# An antibody Fv against an archaeal DUF5050 protein, swap by swap

Look first at a lysine on one of the target's strands, ringed by aspartates and an asparagine from the antibody's light chain. It belongs to a DUF5050 domain-containing protein from Archaea.

Target sequence: MGEKLEELDIEKESGWLYYAKNVDGTLSVFRSKMNRGGGKMDNPEREEIKSTDLKPDYSKYIYYVDGDGDIARAERKNA

Starting Fv: VH: QITLKESGPTLVKPTQTLTLTCTVSGFSLTEYYVHWIRQPPGKALEWLGVIDTDSGGEYNAAFMSRLTITKDNSKNQVVLTMNNMDPVDTATYYCARVDRILVAFAYWGQGTLVTVSS VL: DIQMTQSPSSLSASVGDRVTITCKASQDIIDNLAWYQQKPGKAPKLLIYDASLRATGVPDRFSGSGYGTDFTFTISSLQPEDIATYFCQQNLILKYTFGQGTKLEIK

Structure prediction before any mutation:
Amino acid sequence: MGEKLEELDIEKESGWLYYAKNVDGTLSVFRSKMNRGGGKMDNPEREEIKSTDLKPDYSKYIYYVDGDGDIARAERKNA
Amino acid sequence: QITLKESGPTLVKPTQTLTLTCTVSGFSLTEYYVHWIRQPPGKALEWLGVIDTDSGGEYNAAFMSRLTITKDNSKNQVVLTMNNMDPVDTATYYCARVDRILVAFAYWGQGTLVTVSS
Amino acid sequence: DIQMTQSPSSLSASVGDRVTITCKASQDIIDNLAWYQQKPGKAPKLLIYDASLRATGVPDRFSGSGYGTDFTFTISSLQPEDIATYFCQQNLILKYTFGQGTKLEIK
């Protein structure tokens, strides 16, 4: 199901969520401080960790940071 | 301080070519892309396109036959060229940049109204 | 292409009212939605990104929620300076698309 696209070797830190987002047509890896407890919205602590030249195809895939700290993709679930 | 400013003619006759320049400050065009977005009076914003490399870019399919976006990194300029203007192309034209952390259009030029009329 | 459908097209409310605007995406965009405020003669101003996070300096009365295709923007207590048109925008796919806007007026 999942497919590794690029080895980034990101060292994940506890308390942070790691994810991929499309920035101007290519994927970058971000992290955000996990917000504990609900309530009002806050400005989360967010950092761009690495940029890539990978162009996503969201018609077919979702993109994520896997357990090894690498960028990967999986086929989108359809109804 | 990040700024973008559109400049060019405000009145264009039908069939003429529109050329608009976005002059940027506070960031490098080698690191960030500038998008063109327009808004016809009283209507929704329409994304026109972006240039991401020397001659490459992404264009809205509705405009791609008559739209070219170029850039000059050393002059801090991004140029929109749109051929065969028609009165329906009357709009305020904006250049804008995404904030890499927010991943949203946080920086906009003030916009320039271009009227296409005989 | 992803179409963004906003409702209502216009809205009239009193100072202090809670205002709610909705935006529907034609495809699952996850949380890749922004909300903008645009005052007459001015460029849009980013208020909300990632569907629910406020941009720097945006007052607490502005909020957003939603995931997938259905999104909501709320002003918890309308102020006179909130007269504007509000737009949603999807930023999942590079050919970015905007909602048609909601014109907000004070009665």

Every structure and binding verdict here comes from computation, not experiment. Numbering runs sequentially along each chain, and binder residues are marked heavy or light.

That lysine, target K21, forms salt bridges with light D31 and D50 and a hydrogen bond with light N32. Nearby, target D24 meets heavy Y33, H35 and V98, while heavy R100 pairs with target E48. Each mutant is compared with the template, our best design so far.

## Light I30F and A55V

Can you tell me whether light I30F with A55V binds more tightly or more loosely? More tightly, by prediction, so both swaps enter the template.

In CDR-L1, the isoleucine has no lasting contact, whereas phenylalanine rests against target Y58 and I62, plausibly burying nonpolar surface. In CDR-L2, light V55 loses alanine's faint touch on target N43, which gains a hydrogen bond from light T56. Neither swap can claim sole credit.

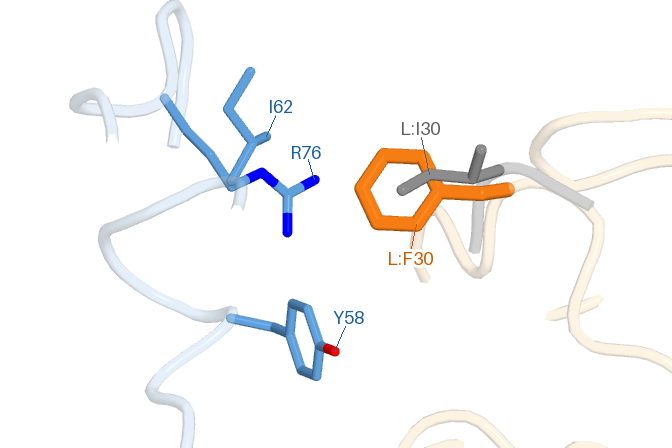
Light I30F with target Y58, I62 and R76, showing the old side chain in gray, the new in orange and the target in blue. The close-ups each come from a single predicted structure, whose polar contacts are dashed; a bond that most other predictions lack is treated as absent in the text.

## Heavy V98K with light D28A, S52D and T56Q

Is this mutant worth synthesizing for tighter binding? No, it is predicted to bind worse.

Heavy K98 in CDR-H3 turns packing against target D24 into a salt bridge. But light A28 in CDR-L1 gives up a bridge to target R76, and hydrogen bonds disappear from light 56 to target N43 and from heavy R100 to target S28. Light 52 stays unengaged. The losses apparently outweigh the gain.

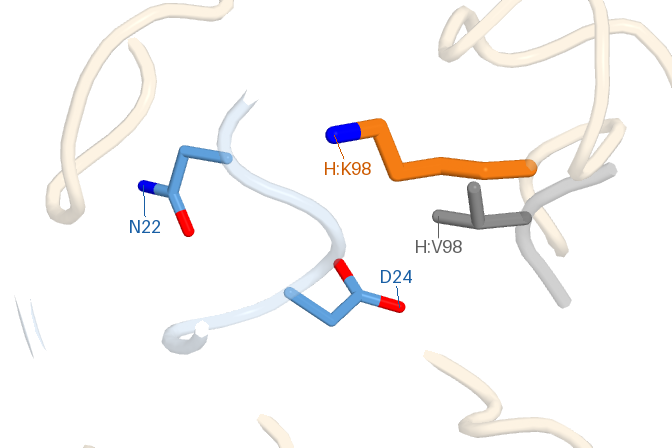
Heavy V98K with target N22 and D24.

## Heavy V98F, R100M and V103Q with light Y49Q

What would you anticipate from these swaps? A steep predicted decline, with no reliable placement on the target.

We can only reason from the template. In CDR-H3, methionine cannot keep heavy R100's bridge to target E48, glutamine brings polarity against target V23 and F30, and phenylalanine may crowd target D24. Framework light Y49's hydrogen bond to target N43 is also at risk.

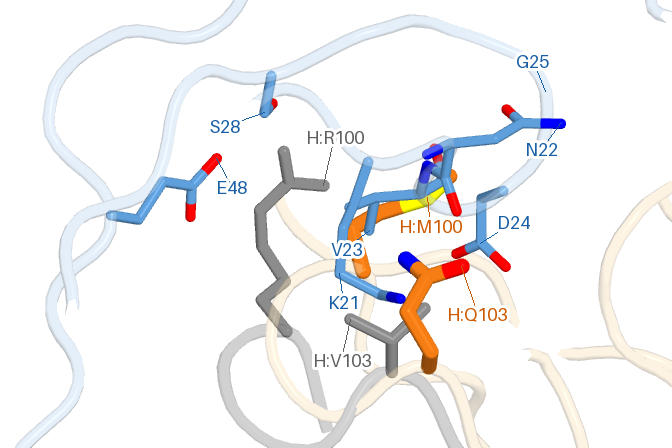
Heavy R100M and V103Q laid onto the template's pose, with target K21, V23, S28 and E48.

## Heavy H35Q and V98L with light D50K and N91L

Which way does affinity move with this set? Sharply downward in the model, which finds no convincing pose.

Light D50 bridges target K21 and R46, so lysine there probably meets repulsion. Both heavy swaps alter the surroundings of target D24, while light 91 only grazes target N22 in the template.

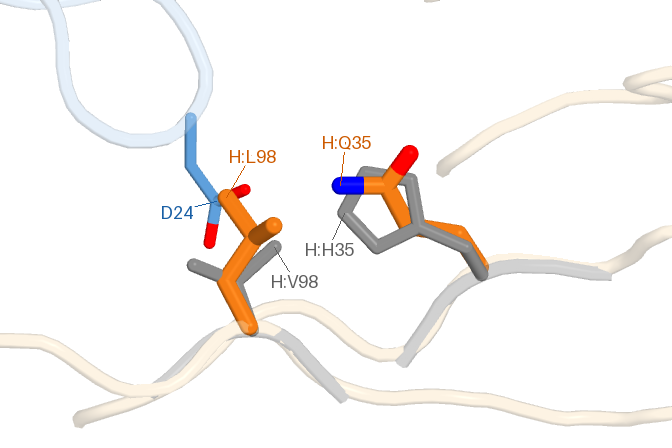
Heavy V98L and H35Q laid onto the template's pose, with target D24.

## Heavy V98R and L102W

Does heavy V98R with L102W hold more tightly or more loosely? Far more loosely, by prediction, and without a dependable pose.

Arginine might seem a natural partner for target D24, but it needs much more room than valine. Tryptophan also adds bulk where leucine just brushes target R46. Crowding in CDR-H3 is one possible explanation.

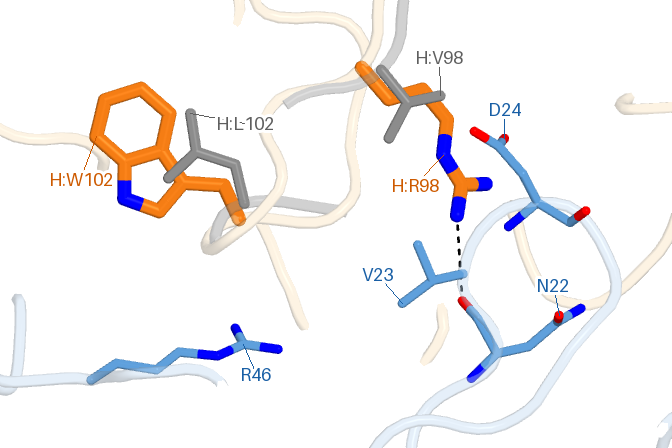
Heavy V98R and L102W with target N22, V23, D24 and R46.

## Heavy I101L with light D31N, I93G and Y96A

Would making this mutant buy tighter binding? Probably not; predicted binding looks unchanged, and the template stays.

Heavy L101 loses packing against target R46 but keeps the backbone hydrogen bond. Light N31 holds target K21 by a hydrogen bond instead of a salt bridge, suggesting that a neutral partner can serve. The CDR-L3 swaps, at light 93 and 96, alter only marginal contacts.

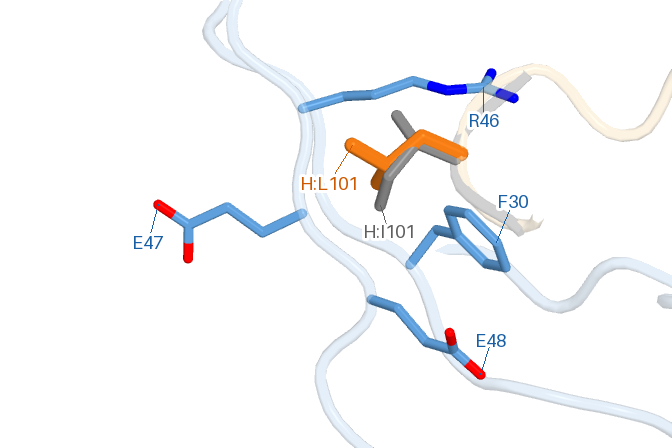
Heavy I101L with target F30, R46, E47 and E48.

## Light N91T

What do you expect from light N91T alone? A predicted improvement, and it joins the template.

Both side chains merely graze target N22 from CDR-L3, so direct contacts do not explain the gain. Light D31 picks up a salt bridge to target K40, which may reflect a small shift in the neighboring loops.

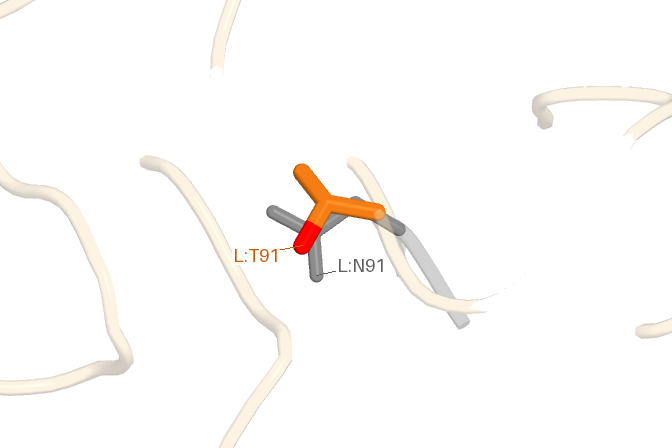
Light N91T, with no target residue near enough to draw.

## Heavy V103Y with light L94Y

Where does affinity go with these two tyrosines? Downward, as computed.

Heavy Y103 keeps valine's packing and adds a hydrogen bond to target Y19. Light Y94 adds hydrogen bonds to target D24 and G25, where leucine simply lies against the glycine. Yet heavy I101 loses its backbone bond to target R46, and light D31 its bridge to target K40. Fitting the rings may displace their neighbors.

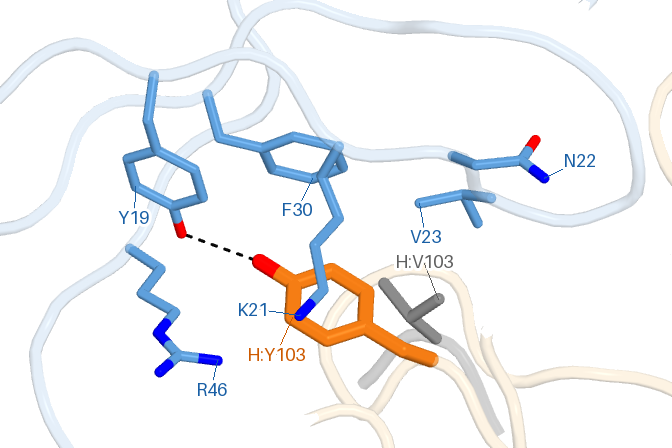
Heavy V103Y with target Y19, K21, V23, F30 and R46.

## Heavy R100H

Is binding tighter or looser with heavy R100H? Much looser, the prediction says.

Histidine still lies against target V23, but the hydrogen bond to target S28 and the bridge to target E48 vanish, as does light D31's bridge to target K40. Shorter and mostly neutral, histidine apparently lacks the reach and charge this position needs.

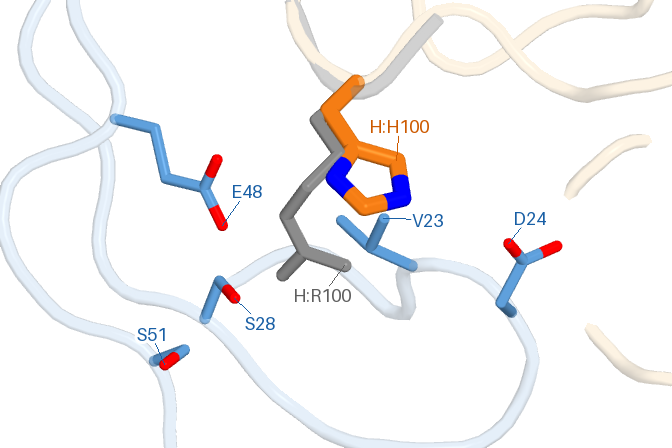
Heavy R100H with target V23, D24, S28, E48 and S51.

## Heavy V98Y with light F30H, L53M and R54T

Should we synthesize this combination? No, it is expected to bind far worse, and its pose is unresolved.

Tyrosine again puts bulk beside target D24. In CDR-L2, threonine cannot keep light R54's bridge to target D42, and methionine replaces the leucine against target P44. Light F30 only skims target Y58 and R76 in this template. We cannot apportion the blame.

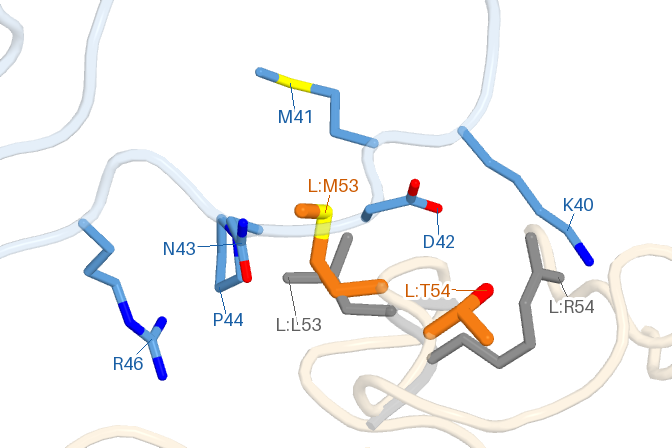
Light L53M and R54T with target M41, D42, N43 and P44.

## Heavy G57P with light F30I, D31T and T91N

What outcome would you anticipate here? A large decline in predicted binding.

Light T31 gives up aspartate's bridges to target K21 and K40, while light 30 and 91 revert to their starting residues. Heavy 57 has no lasting contact either way, though proline could strain CDR-H2. Several costs may be adding up.

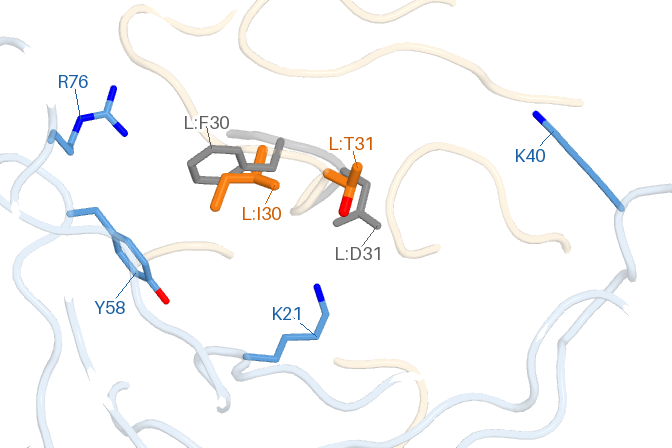
Light D31T and F30I with target K21, K40, Y58 and R76.

## Light R54K and I93L

Which way do light R54K and I93L move affinity? Nowhere in the model, so the template stands.

Light L93 rests on target Y58 as isoleucine does. Light K54 drops the bridge to target D42, and bridges from heavy E58 to target K55 and light D31 to target K40 also go. These charge pairs seem to contribute little.

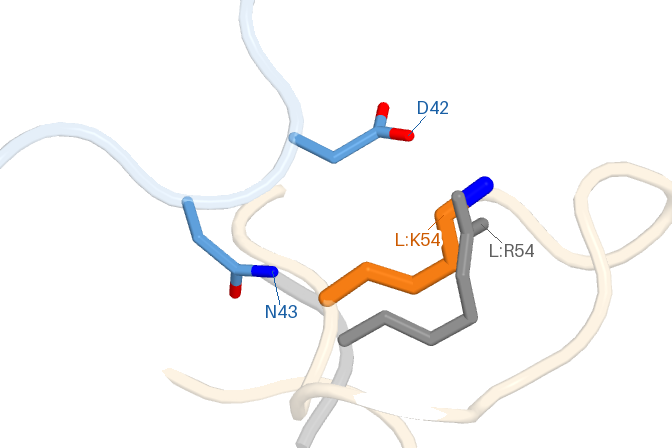
Light R54K with target D42 and N43.

## Light R54N

Does light R54N tighten binding or loosen it? Neither; it is predicted to bind about as well, and we keep the template.

Asparagine only brushes target D42, and light D31 again releases target K40. Both partners sit in a target loop, where exposure to water may make salt bridges cheap to lose.

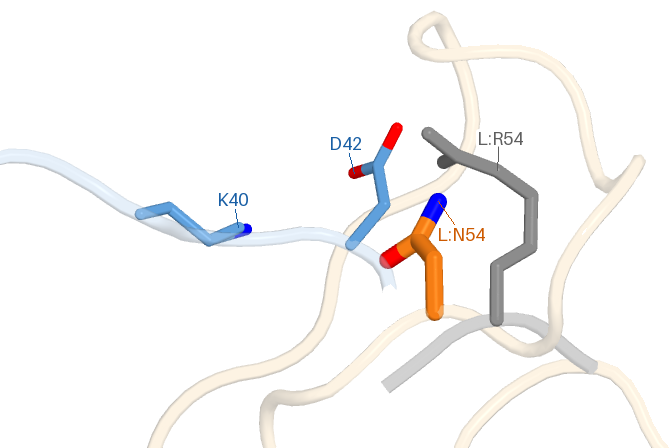
Light R54N with target K40 and D42.

## Heavy R100E with light F30M, N32R and D50N

Is this mutant worth making? No, its predicted binding is far worse, and the pose changes.

Heavy E100 ends up skimming target R36 through K40, and none of the swapped light residues holds a contact. Like charges probably contribute: in the old pose, glutamate would face target E48 and arginine target K21, with light D50's compensating charge gone.

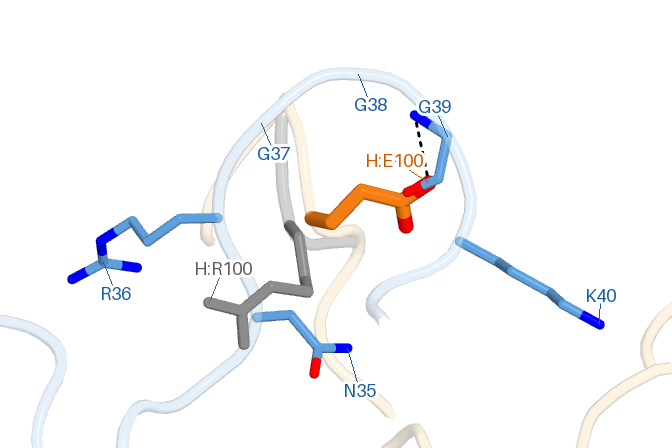
Heavy R100E, with the old binder laid onto the new pose beside target N35 through K40.

## Heavy Y33R with light L92V

What would you expect of heavy Y33R with light L92V? A decline in modelled binding.

In CDR-H1, arginine adds a salt bridge and a hydrogen bond at target D24, which also bonds to light Y96. Light V92 preserves leucine's contacts with target N22 and Y58. Target R46 trades packing with heavy I101 for light Y49. These contacts do not readily explain the loss.

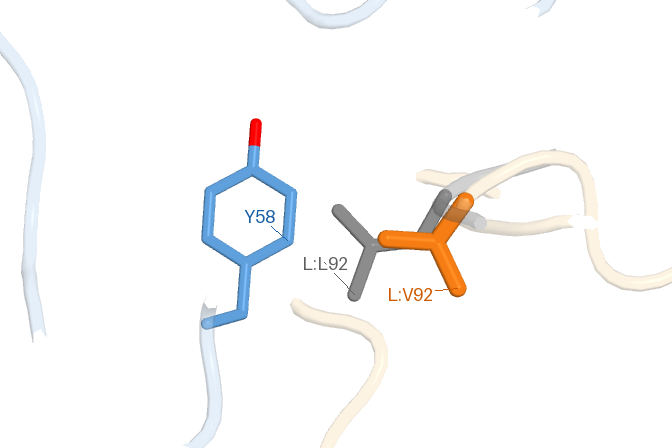
Light L92V with target Y58.

## Light D31Y and D50K

Where does affinity head with light D31Y and D50K? Steeply downward by prediction, with no trustworthy pose.

These aspartates face target K21, K40 and R46 in the template. Removing both and adding a positive charge probably turns attraction into repulsion.

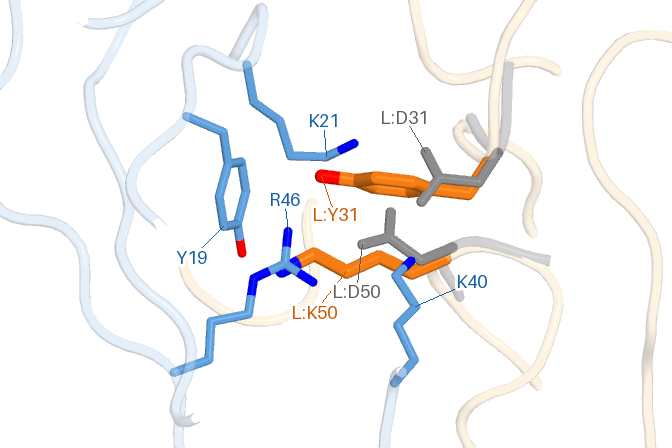
Light D31Y and D50K laid onto the template's pose, with target Y19, K21, K40 and R46.

## Heavy Y33A, D54K and I101L with light I93Q

Does this mutant bind more tightly or more loosely? More tightly, as computed, and all four swaps enter the template.

In CDR-H2, heavy K54 bridges to target D53, replacing an idle aspartate of the same charge as that partner. Heavy A33 still touches target D24, perhaps leaving room for heavy R100's new bridge to it. Heavy L101 keeps its backbone bond to target R46 and shifts its packing to target E47. Packing fades between light 93 and target Y58, and between heavy V103 and target K21. The gain belongs to the set.

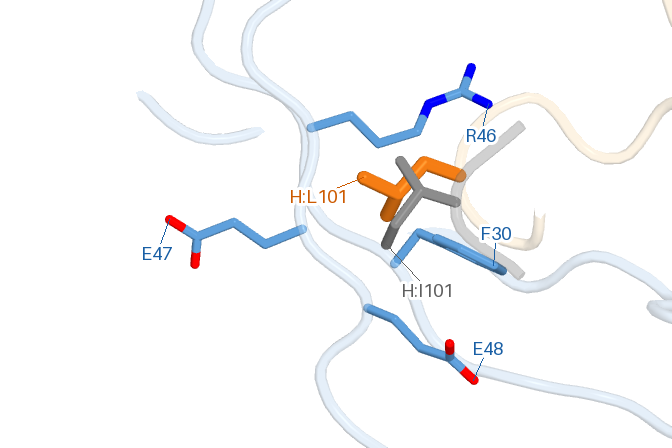
Heavy I101L with target F30, R46, E47 and E48.

## Light V55D

Is light V55D worth synthesizing? Probably not; predicted binding is about the same, so valine stays.

Valine only grazes target N43, and aspartate finds no stable partner, so this CDR-L2 side chain seems to matter little.

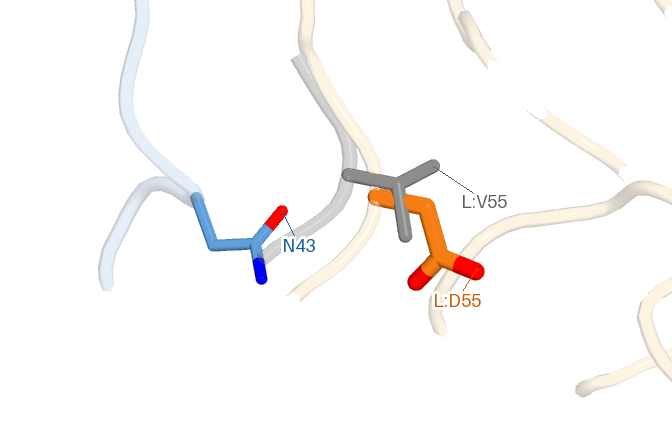
Light V55D with target N43.

## What does this target want?

The best design carries heavy Y33A, D54K and I101L with light I30F, A55V, N91T and I93Q. It is predicted to bind far better than the start, with moderate confidence in the modelled interface.

Its sequence: VH: QITLKESGPTLVKPTQTLTLTCTVSGFSLTEYAVHWIRQPPGKALEWLGVIDTKSGGEYNAAFMSRLTITKDNSKNQVVLTMNNMDPVDTATYYCARVDRLLVAFAYWGQGTLVTVSS VL: DIQMTQSPSSLSASVGDRVTITCKASQDIFDNLAWYQQKPGKAPKLLIYDASLRVTGVPDRFSGSGYGTDFTFTISSLQPEDIATYFCQQTLQLKYTFGQGTKLEIK

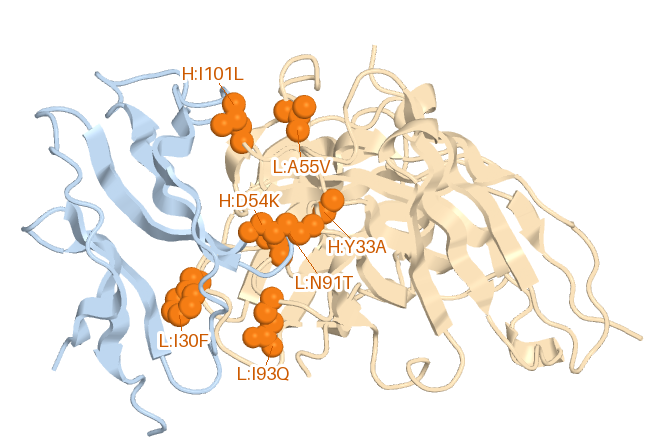
The final complex, with the target pale blue, the binder pale orange and side chains changed from the start as orange spheres.

Above all, the predictions favor matched charges. They want arginine at heavy 100, reaching target D24, S28 and E48. Around target K21 and R46 they favor aspartate at light 50, asparagine at light 32, and aspartate or asparagine at light 31.

They also favor compact valines at heavy 98 and 103, intact backbone bonds from heavy 101 to target R46 and light 92 to target N22, and threonine at light 91. Phenylalanine at light 30 and lysine at heavy 54 look useful, though each arrives with other swaps. Light 54 and 55 appear tolerant.

Avoid like charges across the interface, and be wary of bulk at heavy 98, where every larger residue appears in a mutant predicted to be weaker, though never as the only swap. On this target, a new hydrogen bond or salt bridge is no guarantee of better predicted binding.